# Antibody Fv design review: arsenate reductase

Target, arsenate reductase: MAVNQEEGQRMVSDITSLRPKGRQPRGVVTLYHNPDCSTSRRALALIEASGEVPVVIEYLKTPPSSSRLKSLAREMGIPVRGLLRKKETVYAEHDLDDPKWSDDDLLGFVVQYPRLLERPIVETPNGARICRPAELVLDLLTYMNP

Starting Fv, with heavy (HC) and light (LC) chains each numbered sequentially: VH: QVQLVQSGAEVKKPGESVKVSCKASGYRFSNNLNHWVRQAPGQGLEWMGWILPIFDKAQYNEKFKGRVTITADKSTSTAYMELSSLRSEDTAVYYCARINEDTSYWGQGTTVTVSS VL: DIQMTQSPSSLSASVGDRVTITCKASQNDDDDVAWYQQKPGKAPKLLISSDNILQSGVPSRFSGSGSGTDFTLTISSLQPEDFATYFCQQEDVFADTFGQGTKVEIK

Co-folded model of the target and the binder:
């Protein structure tokens, strides 16, 4: 009896490793999150619906470094300006559309004014995206099989 | 082109159930929410729930108190909405839809009439 | 859940009039609103997403704005084809919330 219960508990643990292909282990999914943004909350809910437990970064409280943001833009295959929310007052106040601003300048603005960061951003071993609409996160959570 | 084609009109009696189908084409069905929205005559739009087919997960409007079940068959790209314990106030046009901030594609609607 | 309350419930206007429809969210949600047009017997048609982004094929006389809990749809010069019912909807809320609708009628 006792031996069977220990084996059953180990088998239950092994069963959790039988998740569908394309799913990543716990702690591999990172969400750059604004809890006041419904798109960001929807992305979180979709990640959780997939069975993943994401690392949640509330970037307004714990801003990413400029080097981290540059790495994210490169991983996404977008220009650094693509990380920025044009709706923000700061964006217009500093004329951030002007091509005179270098990537390093723009990253400096995002670090100084974290509200400038477009959200949500999701990073997994499958890549990184700005998930607007939130459903774009699903491509990052599943193995893209041709 | 995106299409959502729904099953035909239904006439039901109180206490019965109805199951409406919604066949999707022109997009990746499994990776997109399939929403259900109804509209009673002369009234506004009422969200019923959605299904995420890839994970077989659904979320429902609490107003329906467990009377609604939304399912999906990925192999046929078809979603289904079943409403049980029908009442006369469930008389409405029922829509399936693919809705997000970038897109809005709606089925043609399915009229469900509940009458004694 | 967030409730979206539209005003007015109906209005009468003439071709060429400026029409403003408002939508109020029951909670401050730092997120966006969509606007839909619906004609009798038809499914709703998305006009504006993300507060102020016009959908393809939507005339520039339609505009949206808003922040916090207060959102507006404006038709700068009403045309005969604009007589319809308009709905606001909070984007990306899992329990999607539509406003009650505003019927725009010919005066």
């Amino acid at each position: 009896m006792a031996v069977n219960q220990e084996e059953g508990q180990r088998m239950v643990s092994d069963i959790t490793s039988l998740r569908p292909k394309g799913r990543q282990p716990r702690g591999v999914v990172t969400l750059y999150h604004n809890p006041d943004c419904s798109t960001s909350r929807r992305a979180l809910a979709l990640i959780e619906a997939s069975g993943e437990v994401p690392v949640v970064i509330e970037y307004l409280k714990t801003p990413p470094s400029s080097s981290r943001l540059k790495s994210l833009a490169r991983e996404m295959g977008i220009p650094v300006r693509g990380l920025l929310r044009k709706k923000e007052t700061v964006y217009a106040e500093h004329d951030l559309d002007d091509p005179k601003w270098s990537d390093d300048d723009l990253l400096g603005f995002v670090v100084q004014y974290p509200r400038l960061l477009e959200r949500p951003i999701v990073e997994t071993p499958n890549g990184a995206r700005i998930c607007r609409p939130a459903e774009l996160v699903l491509d990052l959570l599943t193995y893209m099989n041709p | 082109q995106v299409q959502l084609v729904q099953s035909g009109a239904e006439v039901k009696k109180p206490g019965e159930s109805v199951k409406v189908s919604c066949k999707a084409s022109g997009y990746r069905f499994s990776n997109n929410l399939n929403h259900w929205v109804r509209q009673a005559p002369g009234q506004g739009l009422e969200w019923m729930g959605w299904i995420l087919p890839i994970f077989d997960k659904a979320q429902y409007n609490e107003k329906f108190k467990g009377r609604v079940t939304i399912t999906a068959d990925k192999s046929t790209s078809t979603a289904y909405m079943e409403l049980s314990s029908l009442r006369s106030e469930d008389t409405a046009v029922y829509y399936c839809a693919r809705i997000n901030e970038d897109t809005s594609y709606w089925g043609q609607g399915t009229t469900v009439t509940v009458s004694s | 859940d967030i409730q979206m309350t539209q005003s007015p419930s109906s209005l009468s206007a003439s071709v060429g009039d400026r029409v403003t429809i408002t939508c109020k969210a029951s909670q401050n949600d730092d997120d966006d609103v969509a606007w839909y047009q619906q004609k009798p017997g038809k499914a709703p048609k998305l006009l504006i997403s993300s507060d102020n982004i016009l959908q393809s094929g939507v005339p520039s006389r339609f505009s949206g704005s808003g922040s916090g809990t207060d959102f507006t749809l404006t038709i700068s010069s009403l045309q005969p084809e604009d007589f319809a019912t308009y709905f606001c909807q909070q984007e990306d809320v899992f329990a999607d919330t539509f406003g009650q609708g505003t019927k725009v009628e010919i005066k």

All structures and binding outcomes here are computed predictions, not measurements.

## Trial 1: HC F55I

With HC F55I, the binder is predicted to hold the target far less firmly. HC F55, in CDR-H2, rests against the target's helical residues A49, S50 and L138. The isoleucine variant cannot be placed reliably, so its contacts are unknown, but a shorter, branched side chain probably cannot cover this patch. The starting design remains the template.

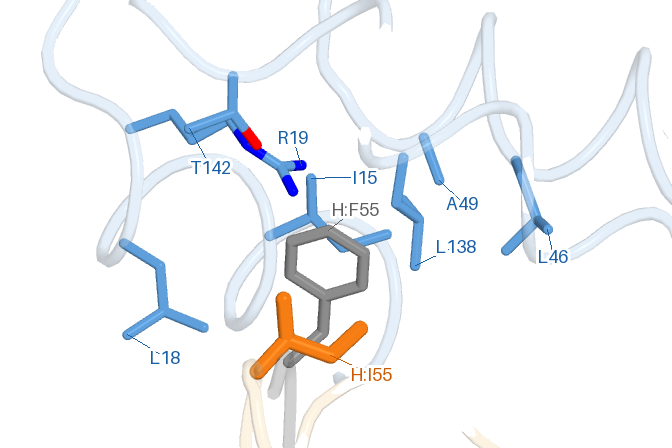
HC F55I, with the old side chain gray, the new one orange, and target residues including L46, A49 and L138 blue. Dashes in these pictures mark polar contacts in a single prediction; the text counts only contacts that most of the models share.

## Trial 2: HC L33Y and HC K57L

With HC L33Y and HC K57L, the modelled association seems to improve. In CDR-H1, HC L33 lies against target R42 and E135, while the tyrosine keeps only E135. In CDR-H2, HC L57 gives up the lysine's contact with target A49. Elsewhere, HC N31 reaches target L138, LC D32 pairs with target R85, and HC D102 loosens from target P133. The benefit may be indirect, and neither change can be credited alone. Both enter the template.

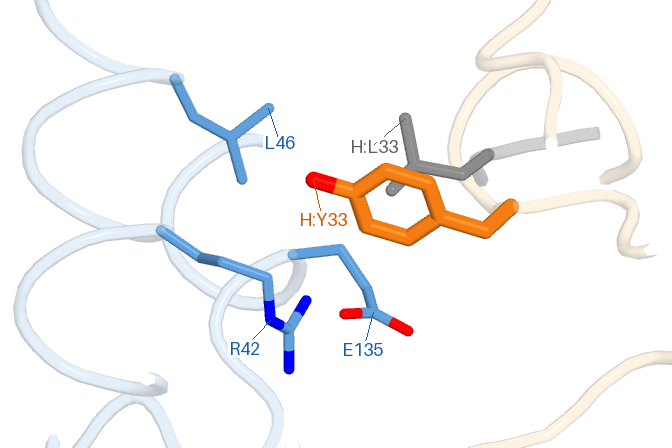
HC L33Y with target R42, L46 and E135.

## Trial 3: HC S30D

Following HC S30D, the complex shows essentially unchanged predicted binding. This CDR-H1 serine only grazes target P146, and the aspartate finds no lasting partner. Although the pose shifts, the position seems peripheral. The template keeps serine.

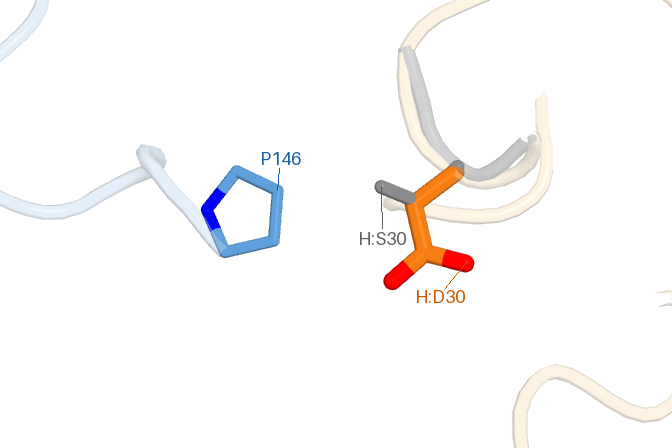
HC S30D with target P146, the old binder overlaid on the new pose.

## Trial 4: HC A58T and HC D102V

The variant with HC A58T and HC D102V is predicted to gain affinity. In CDR-H3, HC D102 only brushes target R132 and P133, whereas valine settles against P133. HC position 58, in CDR-H2, has no stable contact before or after. A nonpolar side chain on the proline ring is a plausible explanation, though the changes are not tested separately. Both are carried forward.

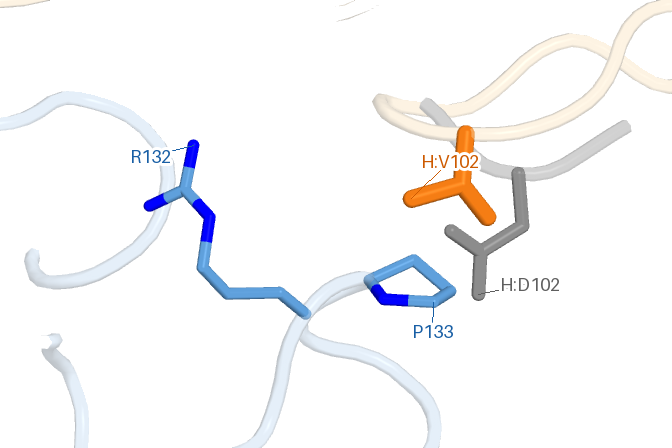
HC D102V with target R132 and P133.

## Trial 5: HC N32Y and LC D31E

The variant with HC N32Y and LC D31E binds the target better in the prediction. In CDR-H1, tyrosine turns a glancing contact with target E135 into packing. In CDR-L1, the longer glutamate loses a hydrogen bond to the backbone of target S38, keeps one to its side chain, and adds a salt bridge to target R41.

HC N31 also gains a hydrogen bond to target D139, while HC N100 loses one to target E135 and LC D30 loses those to target N34 and R119. Both changes join the template, their separate shares unresolved.

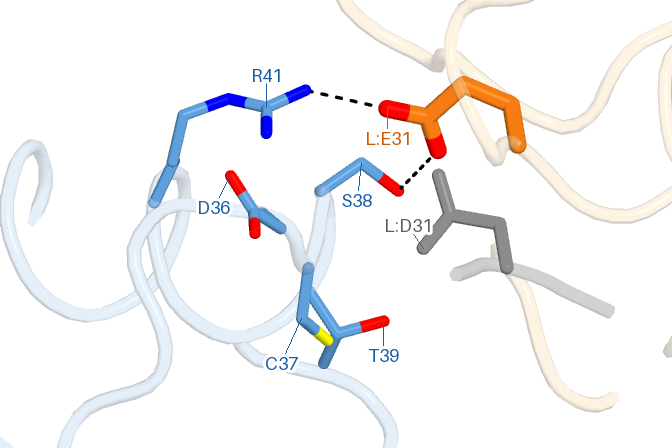
LC D31E with target C37, S38, T39 and R41.

## Trial 6: HC Y32K and HC E101S

For the variant with HC Y32K and HC E101S, we'd expect weaker binding than the template's. Lysine loses the ring's packing against target E135. In CDR-H3, serine gives up the glutamate's hydrogen bond to target T39 and salt bridge to R42, and only skims R132 and P133. The pose shifts, and the bridge from HC R28 to target D139 breaks. New contacts elsewhere apparently do not compensate. Either change could be responsible, and neither is kept.

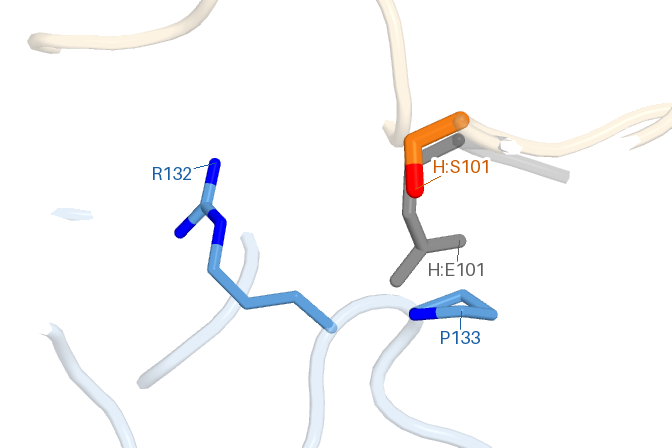
HC E101S with target R132 and P133, the old binder overlaid on the new pose.

## Trial 7: LC F94L

With LC F94L, the binder is predicted to hold the target about as firmly. The CDR-L3 phenylalanine leans on target R42, while leucine makes no persistent contact, which suggests that this packing contributes little. The template is unchanged.

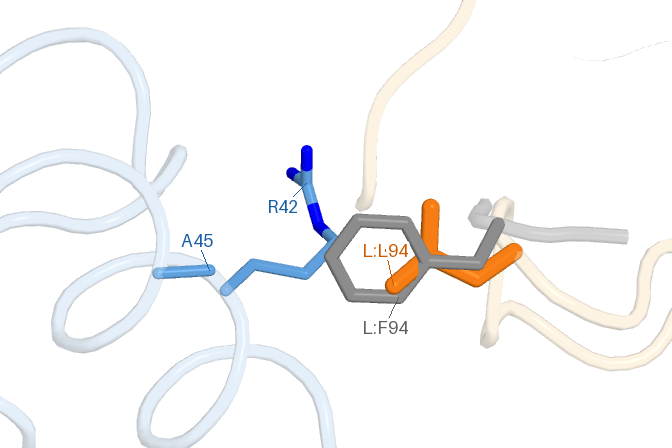
LC F94L with target R42 and A45.

## Trial 8: LC E31K

With LC E31K, the computed association seems to hold. Lysine loses the glutamate's contacts with target S38 and replaces the salt bridge to R41 with two neighbouring positive charges. The pose shifts, and LC D30 sits near the like-charged target D36. These contacts do not explain the tolerance. The template keeps glutamate.

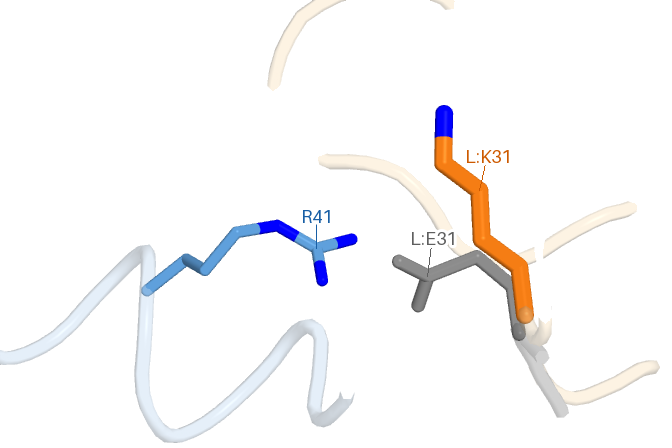
LC E31K with target R41, the old binder overlaid on the new pose.

## Trial 9: HC Y32E

Following HC Y32E, the complex shows severely impaired predicted binding. A ring resting against target E135 gives way to a negative charge beside that acid, and HC N31 loses its hydrogen bond to target D139. Lost packing and repulsion probably outweigh new LC salt bridges to target R119 and R132. Tyrosine stays.

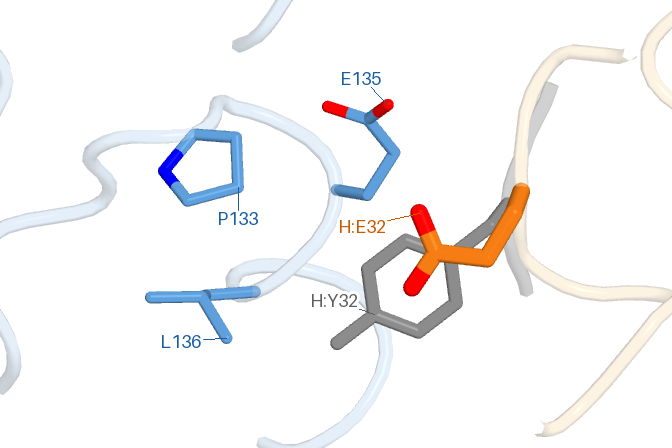
HC Y32E with target P133, E135 and L136.

## Trial 10: HC F55L and HC E101V

The variant with HC F55L and HC E101V is expected to lose affinity. Leucine only skims the target patch of A49, S50 and L138 that phenylalanine covers. Valine retains packing against target P133 but cannot reproduce the glutamate's polar bonds to T39 and R42. As the pose shifts, LC D29 takes over from LC E31 in hydrogen bonding to target S38. The result agrees with trials 1 and 6 without separating the two costs. Neither change is kept.

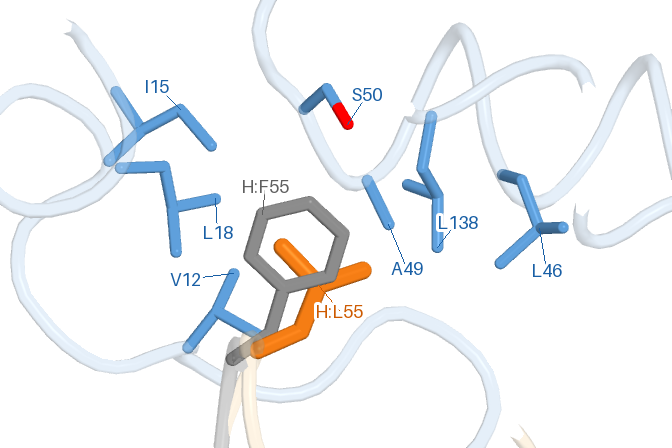
HC F55L with target L46, A49, S50 and L138, the old binder overlaid on the new pose.

## Trial 11: HC N31P

The HC N31P variant is predicted to bind the target far worse. The CDR-H1 asparagine lies against target L138 and hydrogen bonds to D139, whereas proline makes only faint contact with E135 and L138. Proline cannot donate that bond and may also constrain the loop. Added LC contacts with target C37 and R119 do not appear to make up the loss. Asparagine stays.

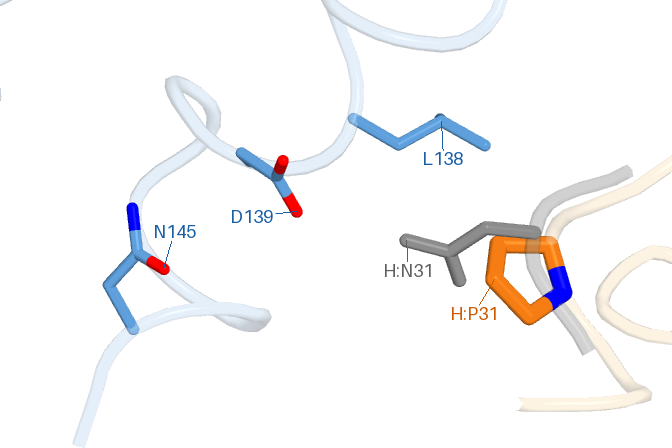
HC N31P with target L138, D139 and N145.

## Trial 12: LC F94Y

For the LC F94Y variant, we'd expect binding on par with the template's. Like leucine, tyrosine does not maintain the contact with target R42, again suggesting that it is dispensable. LC D30 gains contacts with target N34, D36 and R119, while LC D51 loses its bridge to target K87. The template keeps phenylalanine.

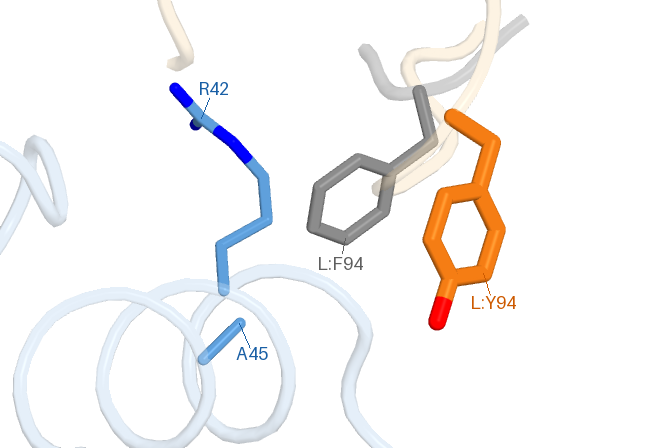
LC F94Y with target R42 and A45.

## Trial 13: LC D51L

With LC D51L, the modelled binder holds the target about as firmly. The CDR-L2 aspartate forms a salt bridge with target K87, and leucine has no regular partner. LC D29 replaces LC E31 in pairing with target R41, and LC D30 gains contacts with target N34 and D36, so CDR-L1 may offset the loss. The change is not adopted.

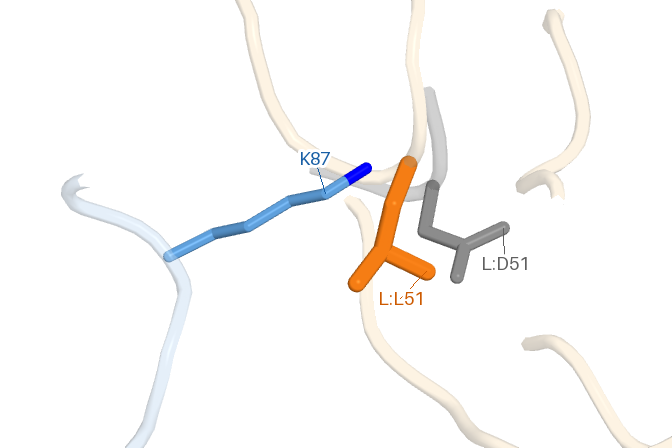
LC D51L with target K87.

## Trial 14: LC E91I

With LC E91I, the predicted association seems to improve. The CDR-L3 glutamate hardly reaches target S38. Isoleucine hydrogen bonds to it through the backbone and lies against target R42, plausibly along the arginine's nonpolar stem. HC Y33 gains packing against target L46, and HC N100 against target E135. LC D29 bonds to the backbone of target S38, as LC E31 leaves target S38 and R41. A closer fit across both chains may explain the gain, and the change enters the template.

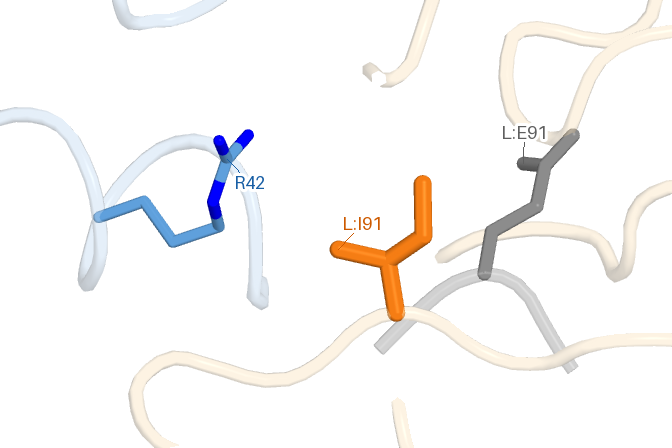
LC E91I with target R42.

## Trial 15: HC N31D and LC D29N

Following HC N31D and LC D29N, the complex shows impaired predicted binding. HC D31 still lies against target L138, but exchanges the hydrogen bond to D139 for a like-charge approach. In CDR-L1, LC N29 stays on target S38 but loses the salt bridge to R41, and the pose shifts. Both changes appear to worsen the charge match, so either could contribute. Neither is kept.

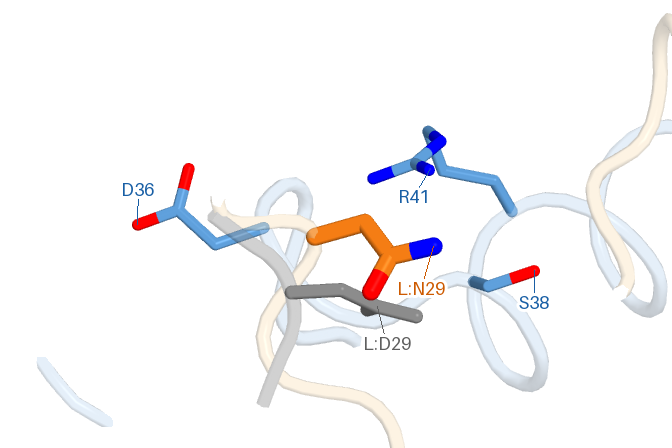
LC D29N with target D36, S38 and R41, the old binder overlaid on the new pose.

## The resulting design

The best design is the template from trial 14, which is predicted to bind far better than the starting Fv. It carries HC N32Y, L33Y, K57L, A58T and D102V, with LC D31E and E91I.

Final sequence: VH: QVQLVQSGAEVKKPGESVKVSCKASGYRFSNYYNHWVRQAPGQGLEWMGWILPIFDLTQYNEKFKGRVTITADKSTSTAYMELSSLRSEDTAVYYCARINEVTSYWGQGTTVTVSS VL: DIQMTQSPSSLSASVGDRVTITCKASQNDDEDVAWYQQKPGKAPKLLISSDNILQSGVPSRFSGSGSGTDFTLTISSLQPEDFATYFCQQIDVFADTFGQGTKVEIK

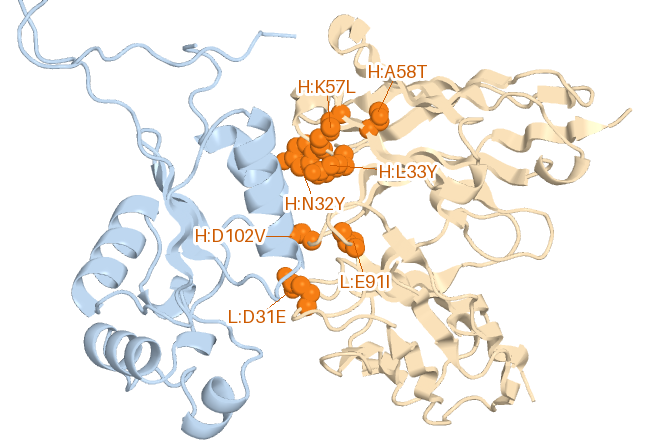
The final complex, with the target pale blue, the binder pale orange, and side chains that differ from the start as orange spheres.

## What this target wants from a binder

The predictions favor an HC surface built on packing and neutral hydrogen bonding. The firmest evidence, from single changes, supports HC F55 against target A49, S50 and L138, HC Y32 against target E135, and HC N31 as a donor to target D139. Paired changes suggest a small nonpolar residue at HC 102 for target P133, and an acid at HC 101 for target T39 and R42.

On the LC side, the predictions favor nonpolar LC I91 against target R42, with acids facing the surrounding basic residues. In the final model, LC D29 and D92 pair with target R41, LC D30 with target R115 and R119, LC D32 with target K87, and LC E31 and D51 with target R132. Not every contact appears essential, since LC positions 31, 51 and 94 tolerate replacement in an earlier template.

The predictions argue against aliphatic replacements at HC 55, charge at HC 32 and proline at HC 31. More tentatively, they also disfavor adding an acid at HC 31 or removing one from HC 101 or LC 29.